# Side-chain substitutions in a minibinder against HapK

The target was the REDY-like protein HapK from Actinomycetes.

Target sequence: MTVFAINTFRLRRGVDVQEFARFSADLDRPTCLAHDVVERFEVFLETGEPPRVVEVMGVRDWAEWESLRDTHPSFEPVLARFSELVDTESVSTHLTMTLDDVRKG

Starting binder sequence: SELEEVIEYYRRKKPIAREMLELIKELKEKERREGSEEAREALKELELMYAKLNKFGASLEGVEREIERRVKRVLR

Predicted complex (target, then binder):
């Protein structure tokens, strides 16, 4: 069953959106998407002021994802860079599943 | 079931994440008031744990243990 993590957050003061976009495209998304358990990872910029980033990451198996995220060293530089660019106190996340999966039981 | 496990994880995660934000506030105040290097290091560690929990998820038992060991001791 696919679980979707939906995250929203603001960038730290003075961080350029293009700098975050490069981090997302060059490090964050490639690192996560290199693993088959990560089915999708899409990143959006909320239109409006001040803008927020919205991330949607779908993992097909939560237990497999838990094992991977807790042990694989490739995520360490991702988290380090994320913490430099993102106002971590602003991060809000929701773990979700599709209504179709809820119906299937 | 897998559905029930995801729901229970989220239910348990919310109050833990909320407590972490309150502890971040407390560590910031302690650092400002006292100039404590110990508080600054604990704050850095807690912010990284919060980022991991909210970006990727983490073992909730592990997070609770690390909060007690690395953060609450500093605030005592």
């Amino acid at each position: 069953m696919t679980v979707f993590a939906i995250n929203t957050f603001r960038l730290r003061r003075g961080v350029d959106v293009q700098e975050f976009a490069r981090f997302s495209a060059d490090l964050d998304r490639p690192t996560c998407l290199a693993h088959d358990v990560v089915e999708r990872f899409e990143v959006f910029l909320e239109t409006g002021e001040p803008p927020r980033v919205v991330e949607v990451m779908g993992v097909r198996d939560w237990a497999e994802w838990e094992s991977l995220r807790d042990t694989h060293p490739s995520f360490e530089p991702v988290l380090a860079r994320f913490s430099e660019l993102v106002d971590t106190e602003s991060v809000s996340t929701h773990l979700t599943m599709t209504l179709d999966d809820v119906r299937k039981g | 079931s897998e559905l029930e496990e995801v729901i229970e994880y989220y239910r348990r995660k919310k109050p833990i994440a909320r407590e972490m934000l309150e502890l971040i506030k407390e560590l910031k105040e302690k650092e400002r008031r006292e100039g404590s290097e110990e508080a600054r290091e604990a704050l850095k560690e807690l912010e990284l744990m919060y980022a991991k929990l909210n970006k990727f998820g983490a073992s909730l038992e592990g997070v609770e243990r690390e909060i007690e060991r690395r953060v609450k001791r500093v605030l005592r």

All structures and binding outcomes described here were computed, and none was tested by experiment.

## 1. K52N

In the starting design, the first baseline, K52 on helix 2 formed a salt bridge with target D70 and lay against L79. The predicted consequence of K52N for complex formation was a loss. The mutant could not be placed reliably, perhaps because asparagine lacks lysine's charge and reach.

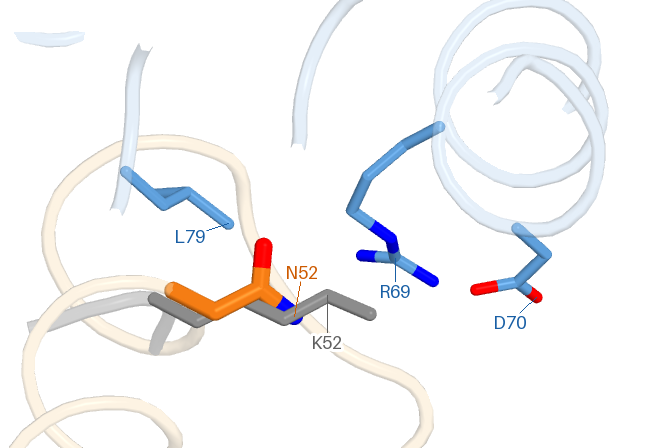
K52N near target R69, D70 and L79, with the old side chain gray, the new one orange and target residues blue. Only one of the repeated predictions is pictured each time, with dashes for its possible hydrogen bonds; some don't hold up in repeat predictions, and the text doesn't count them.

## 2. Y9L

Binder Y9, on helix 1, rested against target W62 and L95. Y9L was predicted to weaken binding. No dependable pose emerged; leucine may have covered this hydrophobic patch less fully than a ring.

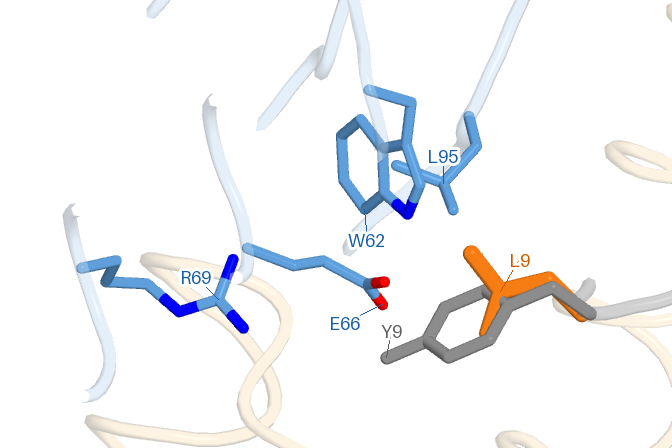
Y9L near target W62 and L95.

## 3. F56E

Binder F56, ending helix 2, sat among target C32, M57, W65, F75, V78 and L79. The F56E mutant was expected to bind far more weakly than the baseline. Its placement was uncertain, plausibly because burying a charge in a hydrophobic pocket is costly.

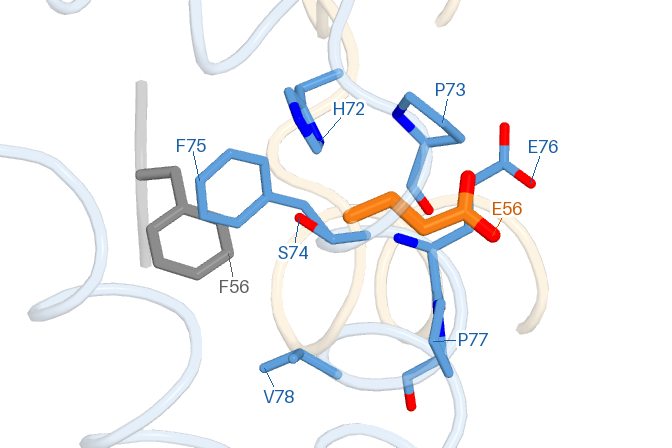
F56E laid onto the earlier design's pose, with target F75, E76 and V78.

## 4. K55R

On helix 2, binder K55 formed salt bridges with target D28 and E55 and touched F82. With K55R introduced, predicted affinity fell. No convincing complex was obtained. Since the charge was preserved, the broader guanidinium group may have fitted poorly.

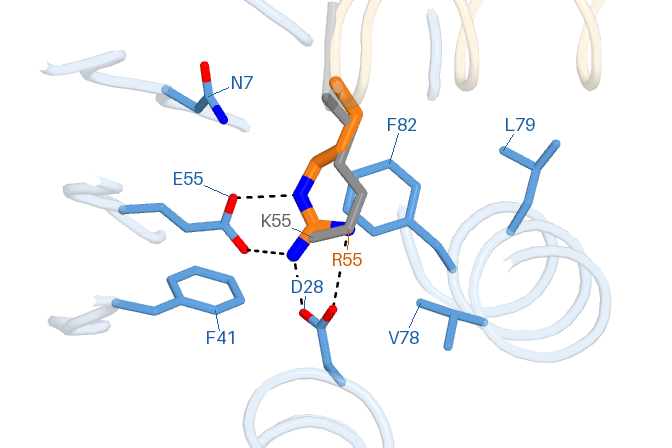
K55R near target D28, E55 and F82.

## 5. G57P

The backbone of binder loop residue G57 hydrogen-bonded to target R69. For complex formation, G57P meant a computed loss. The binding mode was unresolved; proline probably restricted a turn that glycine allowed.

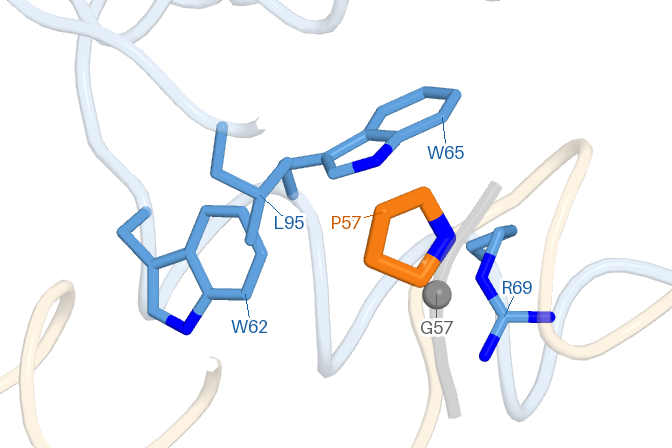
G57P near target W65 and R69.

## 6. Y50H

Binder Y50, on helix 2, contacted target T88 and hydrogen-bonded to the V91 backbone. Y50H was predicted to leave binding essentially unchanged and was not kept. Histidine bonded to the target T88 backbone instead, perhaps an even exchange.

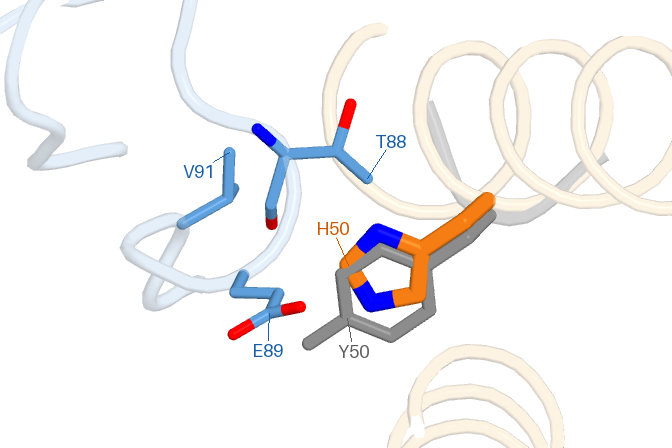
Y50H near target T88, E89 and V91.

## 7. F56M

The ring of binder F56 occupied the pocket around target W65 and F75. Weaker binding than the baseline's was expected of F56M. The mutant lacked a reliable pose, suggesting that a flexible hydrophobic chain could not replace the rigid ring.

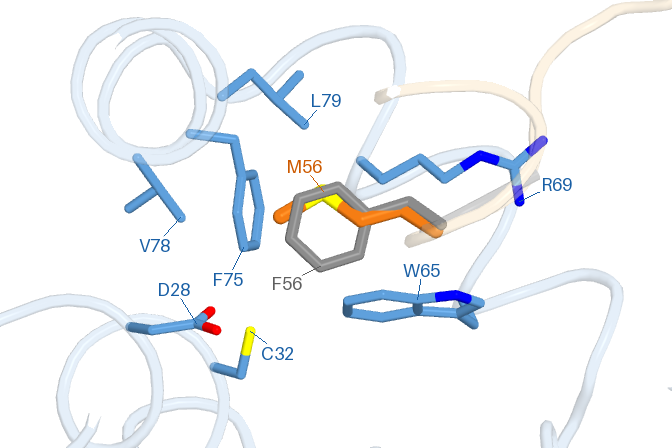
F56M near target C32, W65, F75 and L79.

## 8. E2S

Early in helix 1, binder E2 leaned on target M1. With E2S, modelled affinity held roughly steady, and the baseline stood. Serine only grazed M1, so that contact probably mattered little.

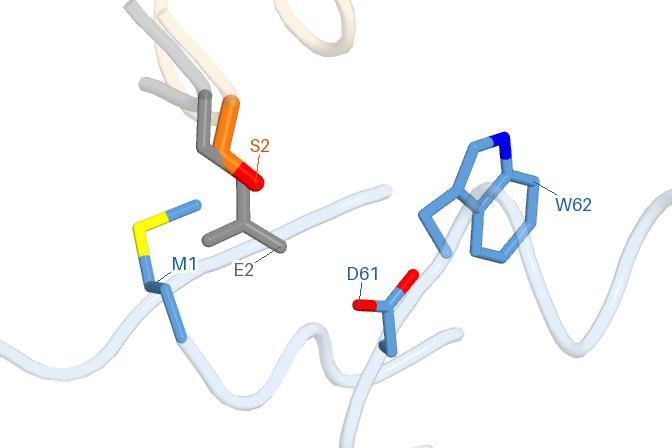
E2S near target M1, D61 and W62.

## 9. N54Q

Binder N54, on helix 2, touched target V91 and hydrogen-bonded through its backbone to N7 and T93. The predicted effect of N54Q on complex formation was a large gain, and the mutant became the baseline.

Glutamine kept the target V91 and T93 contacts and added a hydrogen bond to the V91 backbone, probably reached through its extra methylene. Helix 1 gained contacts with target M1 and W62, while some polar links from helix 2 to target N7, R69 and D70 disappeared. A resettling of the whole binder may therefore have contributed.

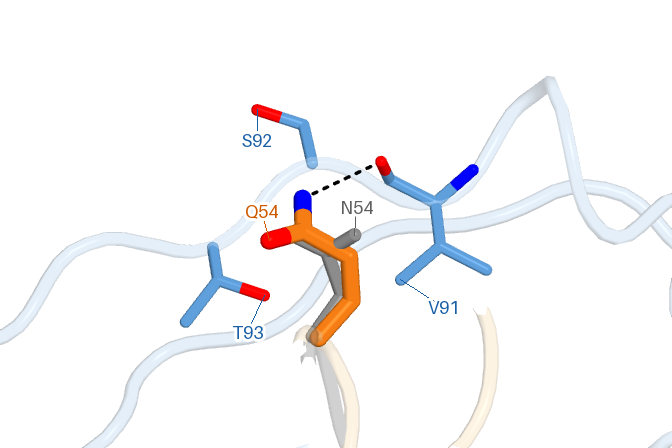
N54Q near target V91, S92 and T93.

## 10. L3S

Binder L3, on helix 1, contacted target M1, M97 and G105. L3S was predicted to strengthen binding, making L3S/N54Q the baseline. Serine still touched target M1 and M97, while binder I7 reached M97 and binder E47 met target T88. The smaller residue may have let the helix settle closer.

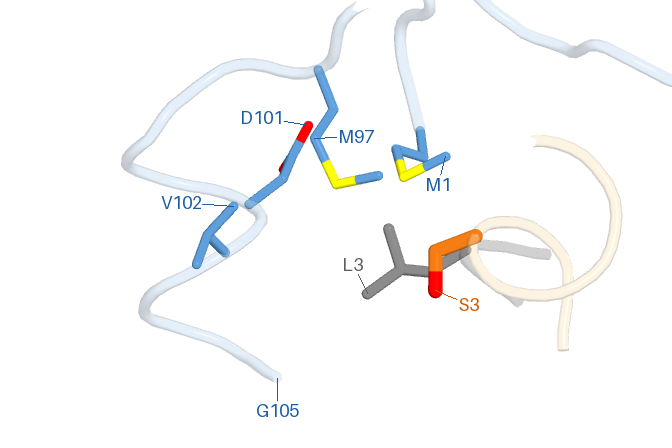
L3S near target M1, M97 and G105.

## 11. S3E

Binder S3 now lay against target M1 and M97. The S3E mutant was expected to bind more weakly than the baseline. Glutamate merely brushed M97, consistent with this position preferring a small residue to either leucine or a charged chain.

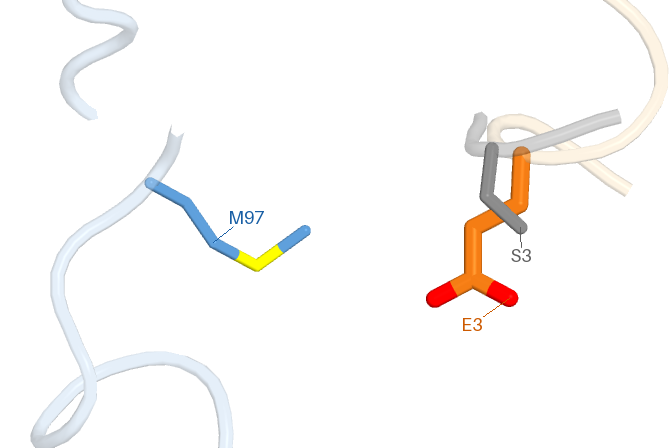
S3E near target M97, with the old binder laid onto the new pose.

## 12. A58G

Binder loop residue A58 made only glancing contact with target R69 and D70. With A58G introduced, predicted affinity fell sharply. Glycine made the same faint contacts, which left the result unexplained. A second consecutive glycine may have loosened the loop beside binder F56, which lost contact with target M57.

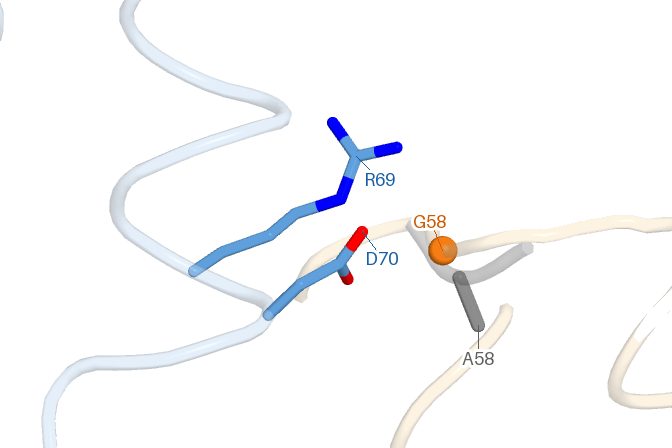
A58G near target R69 and D70.

## 13. F56Q

Besides filling its pocket, binder F56 made backbone hydrogen bonds to target W65 and R69. The computed consequence of F56Q was a large loss in binding. Glutamine retained those bonds but none of the packing, suggesting that the position's value lay largely in nonpolar burial.

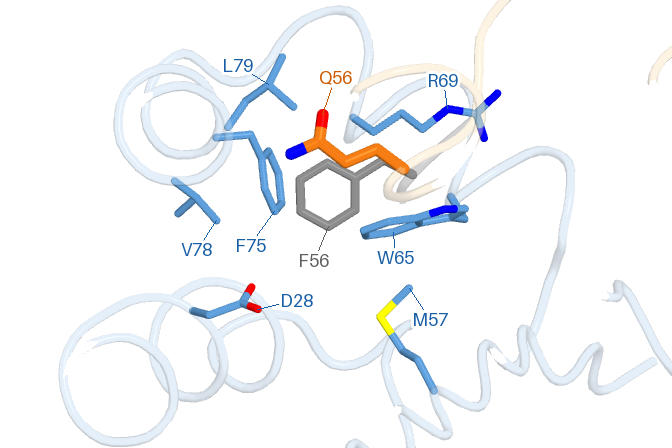
F56Q near target M57, W65, R69 and F75.

## 14. K52W

Binder K52 paired with target D70 and touched L79, close to the like charge of R69. K52W was predicted to weaken binding greatly. Tryptophan lay against target F75, E76 and L79, but the salt bridge vanished and binder L48 lost contact with L79. As with asparagine, the missing charge was a likely cause.

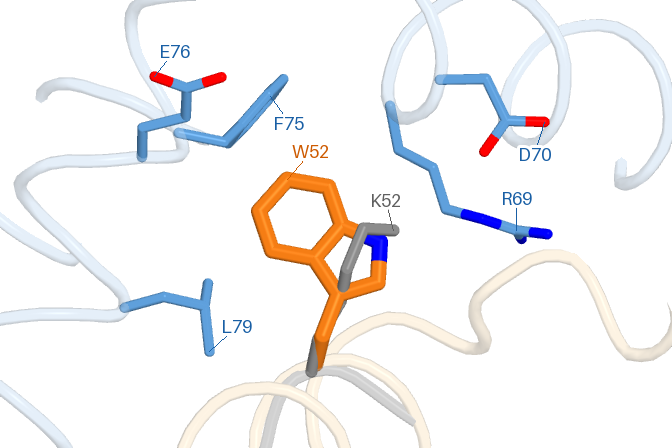
K52W near target D70, F75, E76 and L79.

## 15. F56W

The pocket contacts of binder F56 included target C32 and M57. The F56W mutant was expected to bind less tightly than the baseline. Tryptophan kept target W65, F75, V78 and L79 but lost C32 and M57, so the larger ring probably seated less well.

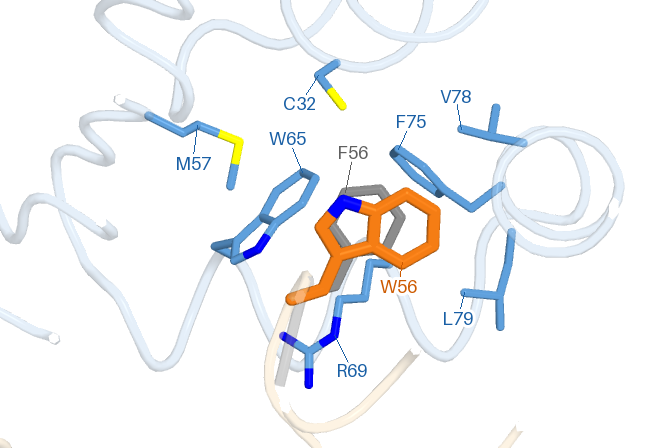
F56W near target C32, M57, W65 and F75.

## 16. Q54K

Binder Q54 hydrogen-bonded to target V91 and T93. With Q54K, modelled affinity dropped steeply. Lysine made the same contacts, so these did not explain the drop. Nearby, binder I24, E47 and Y50 lost interactions with target E89, T88 and V91, respectively; the longer, charged chain may have disturbed that region.

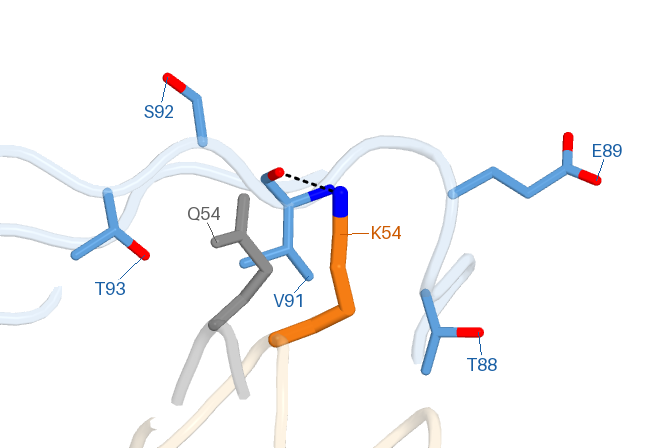
Q54K near target T88, E89, V91 and T93.

## 17. F56Y

Binder F56 presented a wholly nonpolar ring to pocket residues including target M57 and V78. For complex formation, F56Y brought a predicted loss. Tyrosine kept target C32, W65, F75 and L79 but not M57 or V78, presumably because its hydroxyl was poorly accommodated.

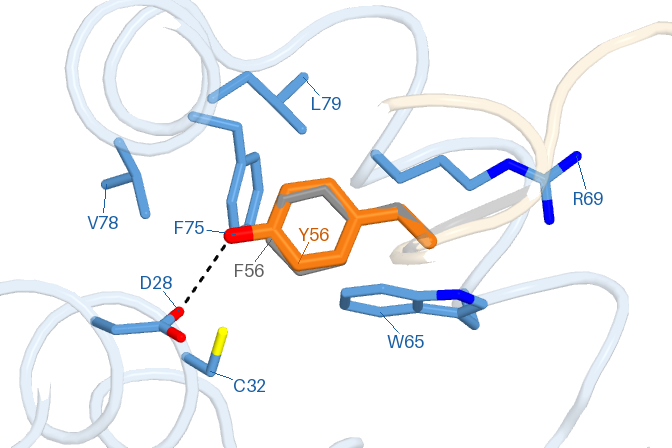
F56Y near target C32, W65, F75 and V78.

## 18. A51V

Binder A51, on helix 2, touched target F82. A51V was predicted to strengthen binding and joined the baseline. Valine met the same ring, probably with more nonpolar surface. Binder E47 also gained a hydrogen bond to target T88, and binder F56 came to rest against target R69.

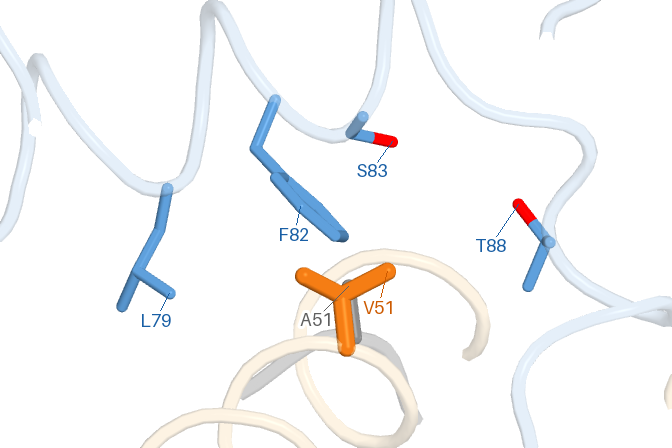
A51V near target L79, F82 and T88.

## 19. Y10E

On helix 1, binder Y10 lay against target H94 and L95 and hydrogen-bonded to the T93 backbone. The Y10E mutant was expected to bind about as tightly as the baseline and was not adopted. Glutamate touched target L95 and bonded to its backbone, which may have offset the loss of the ring.

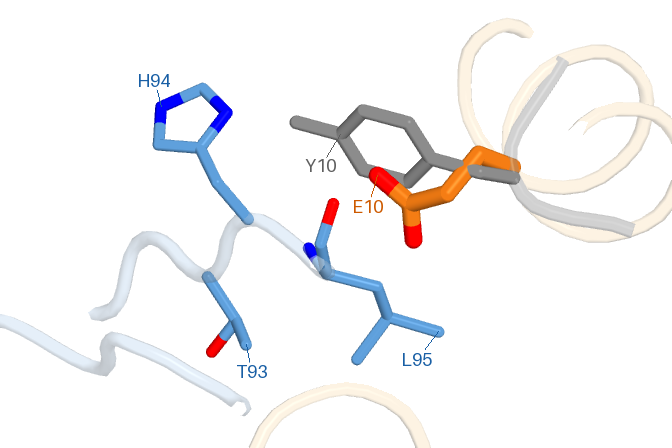
Y10E near target T93, H94 and L95.

## What HapK wants from a binder

The best design was L3S/A51V/N54Q, predicted to bind far better than the start.

Final binder sequence: SESEEVIEYYRRKKPIAREMLELIKELKEKERREGSEEAREALKELELMYVKLQKFGASLEGVEREIERRVKRVLR

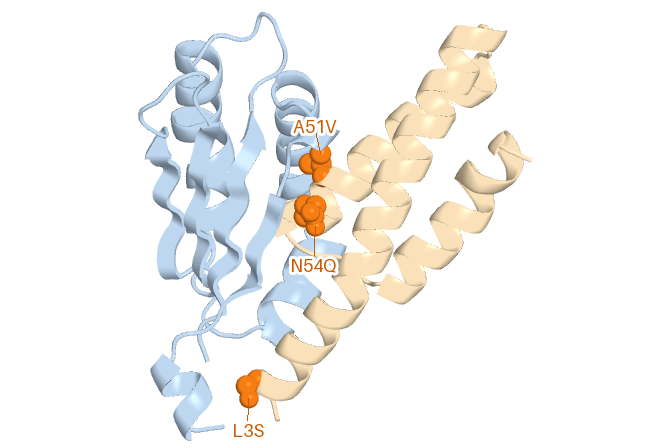
The final complex, with the target pale blue, the binder pale orange and the L3S/A51V/N54Q side chains as orange spheres.

The predictions favored an interface centered on the end of binder helix 2. Phenylalanine at 56 best suited the hydrophobic pocket around target W65, F75 and L79. Methionine and other aromatic rings were poorer there, and glutamine or glutamate far poorer. Around this anchor, the models preferred glutamine at 54 beside target V91, valine at 51 against target F82, and lysines at 52 and 55 facing the target's acidic residues.

On helix 1, they favored a small residue at 3 and tyrosine over leucine at 9, while positions 2 and 10, like 50 on helix 2, tolerated the substitutions tried. They argued against removing the charge at 52, placing lysine at 54 or arginine at 55, and either stiffening the loop with proline at 57 or loosening it with glycine at 58.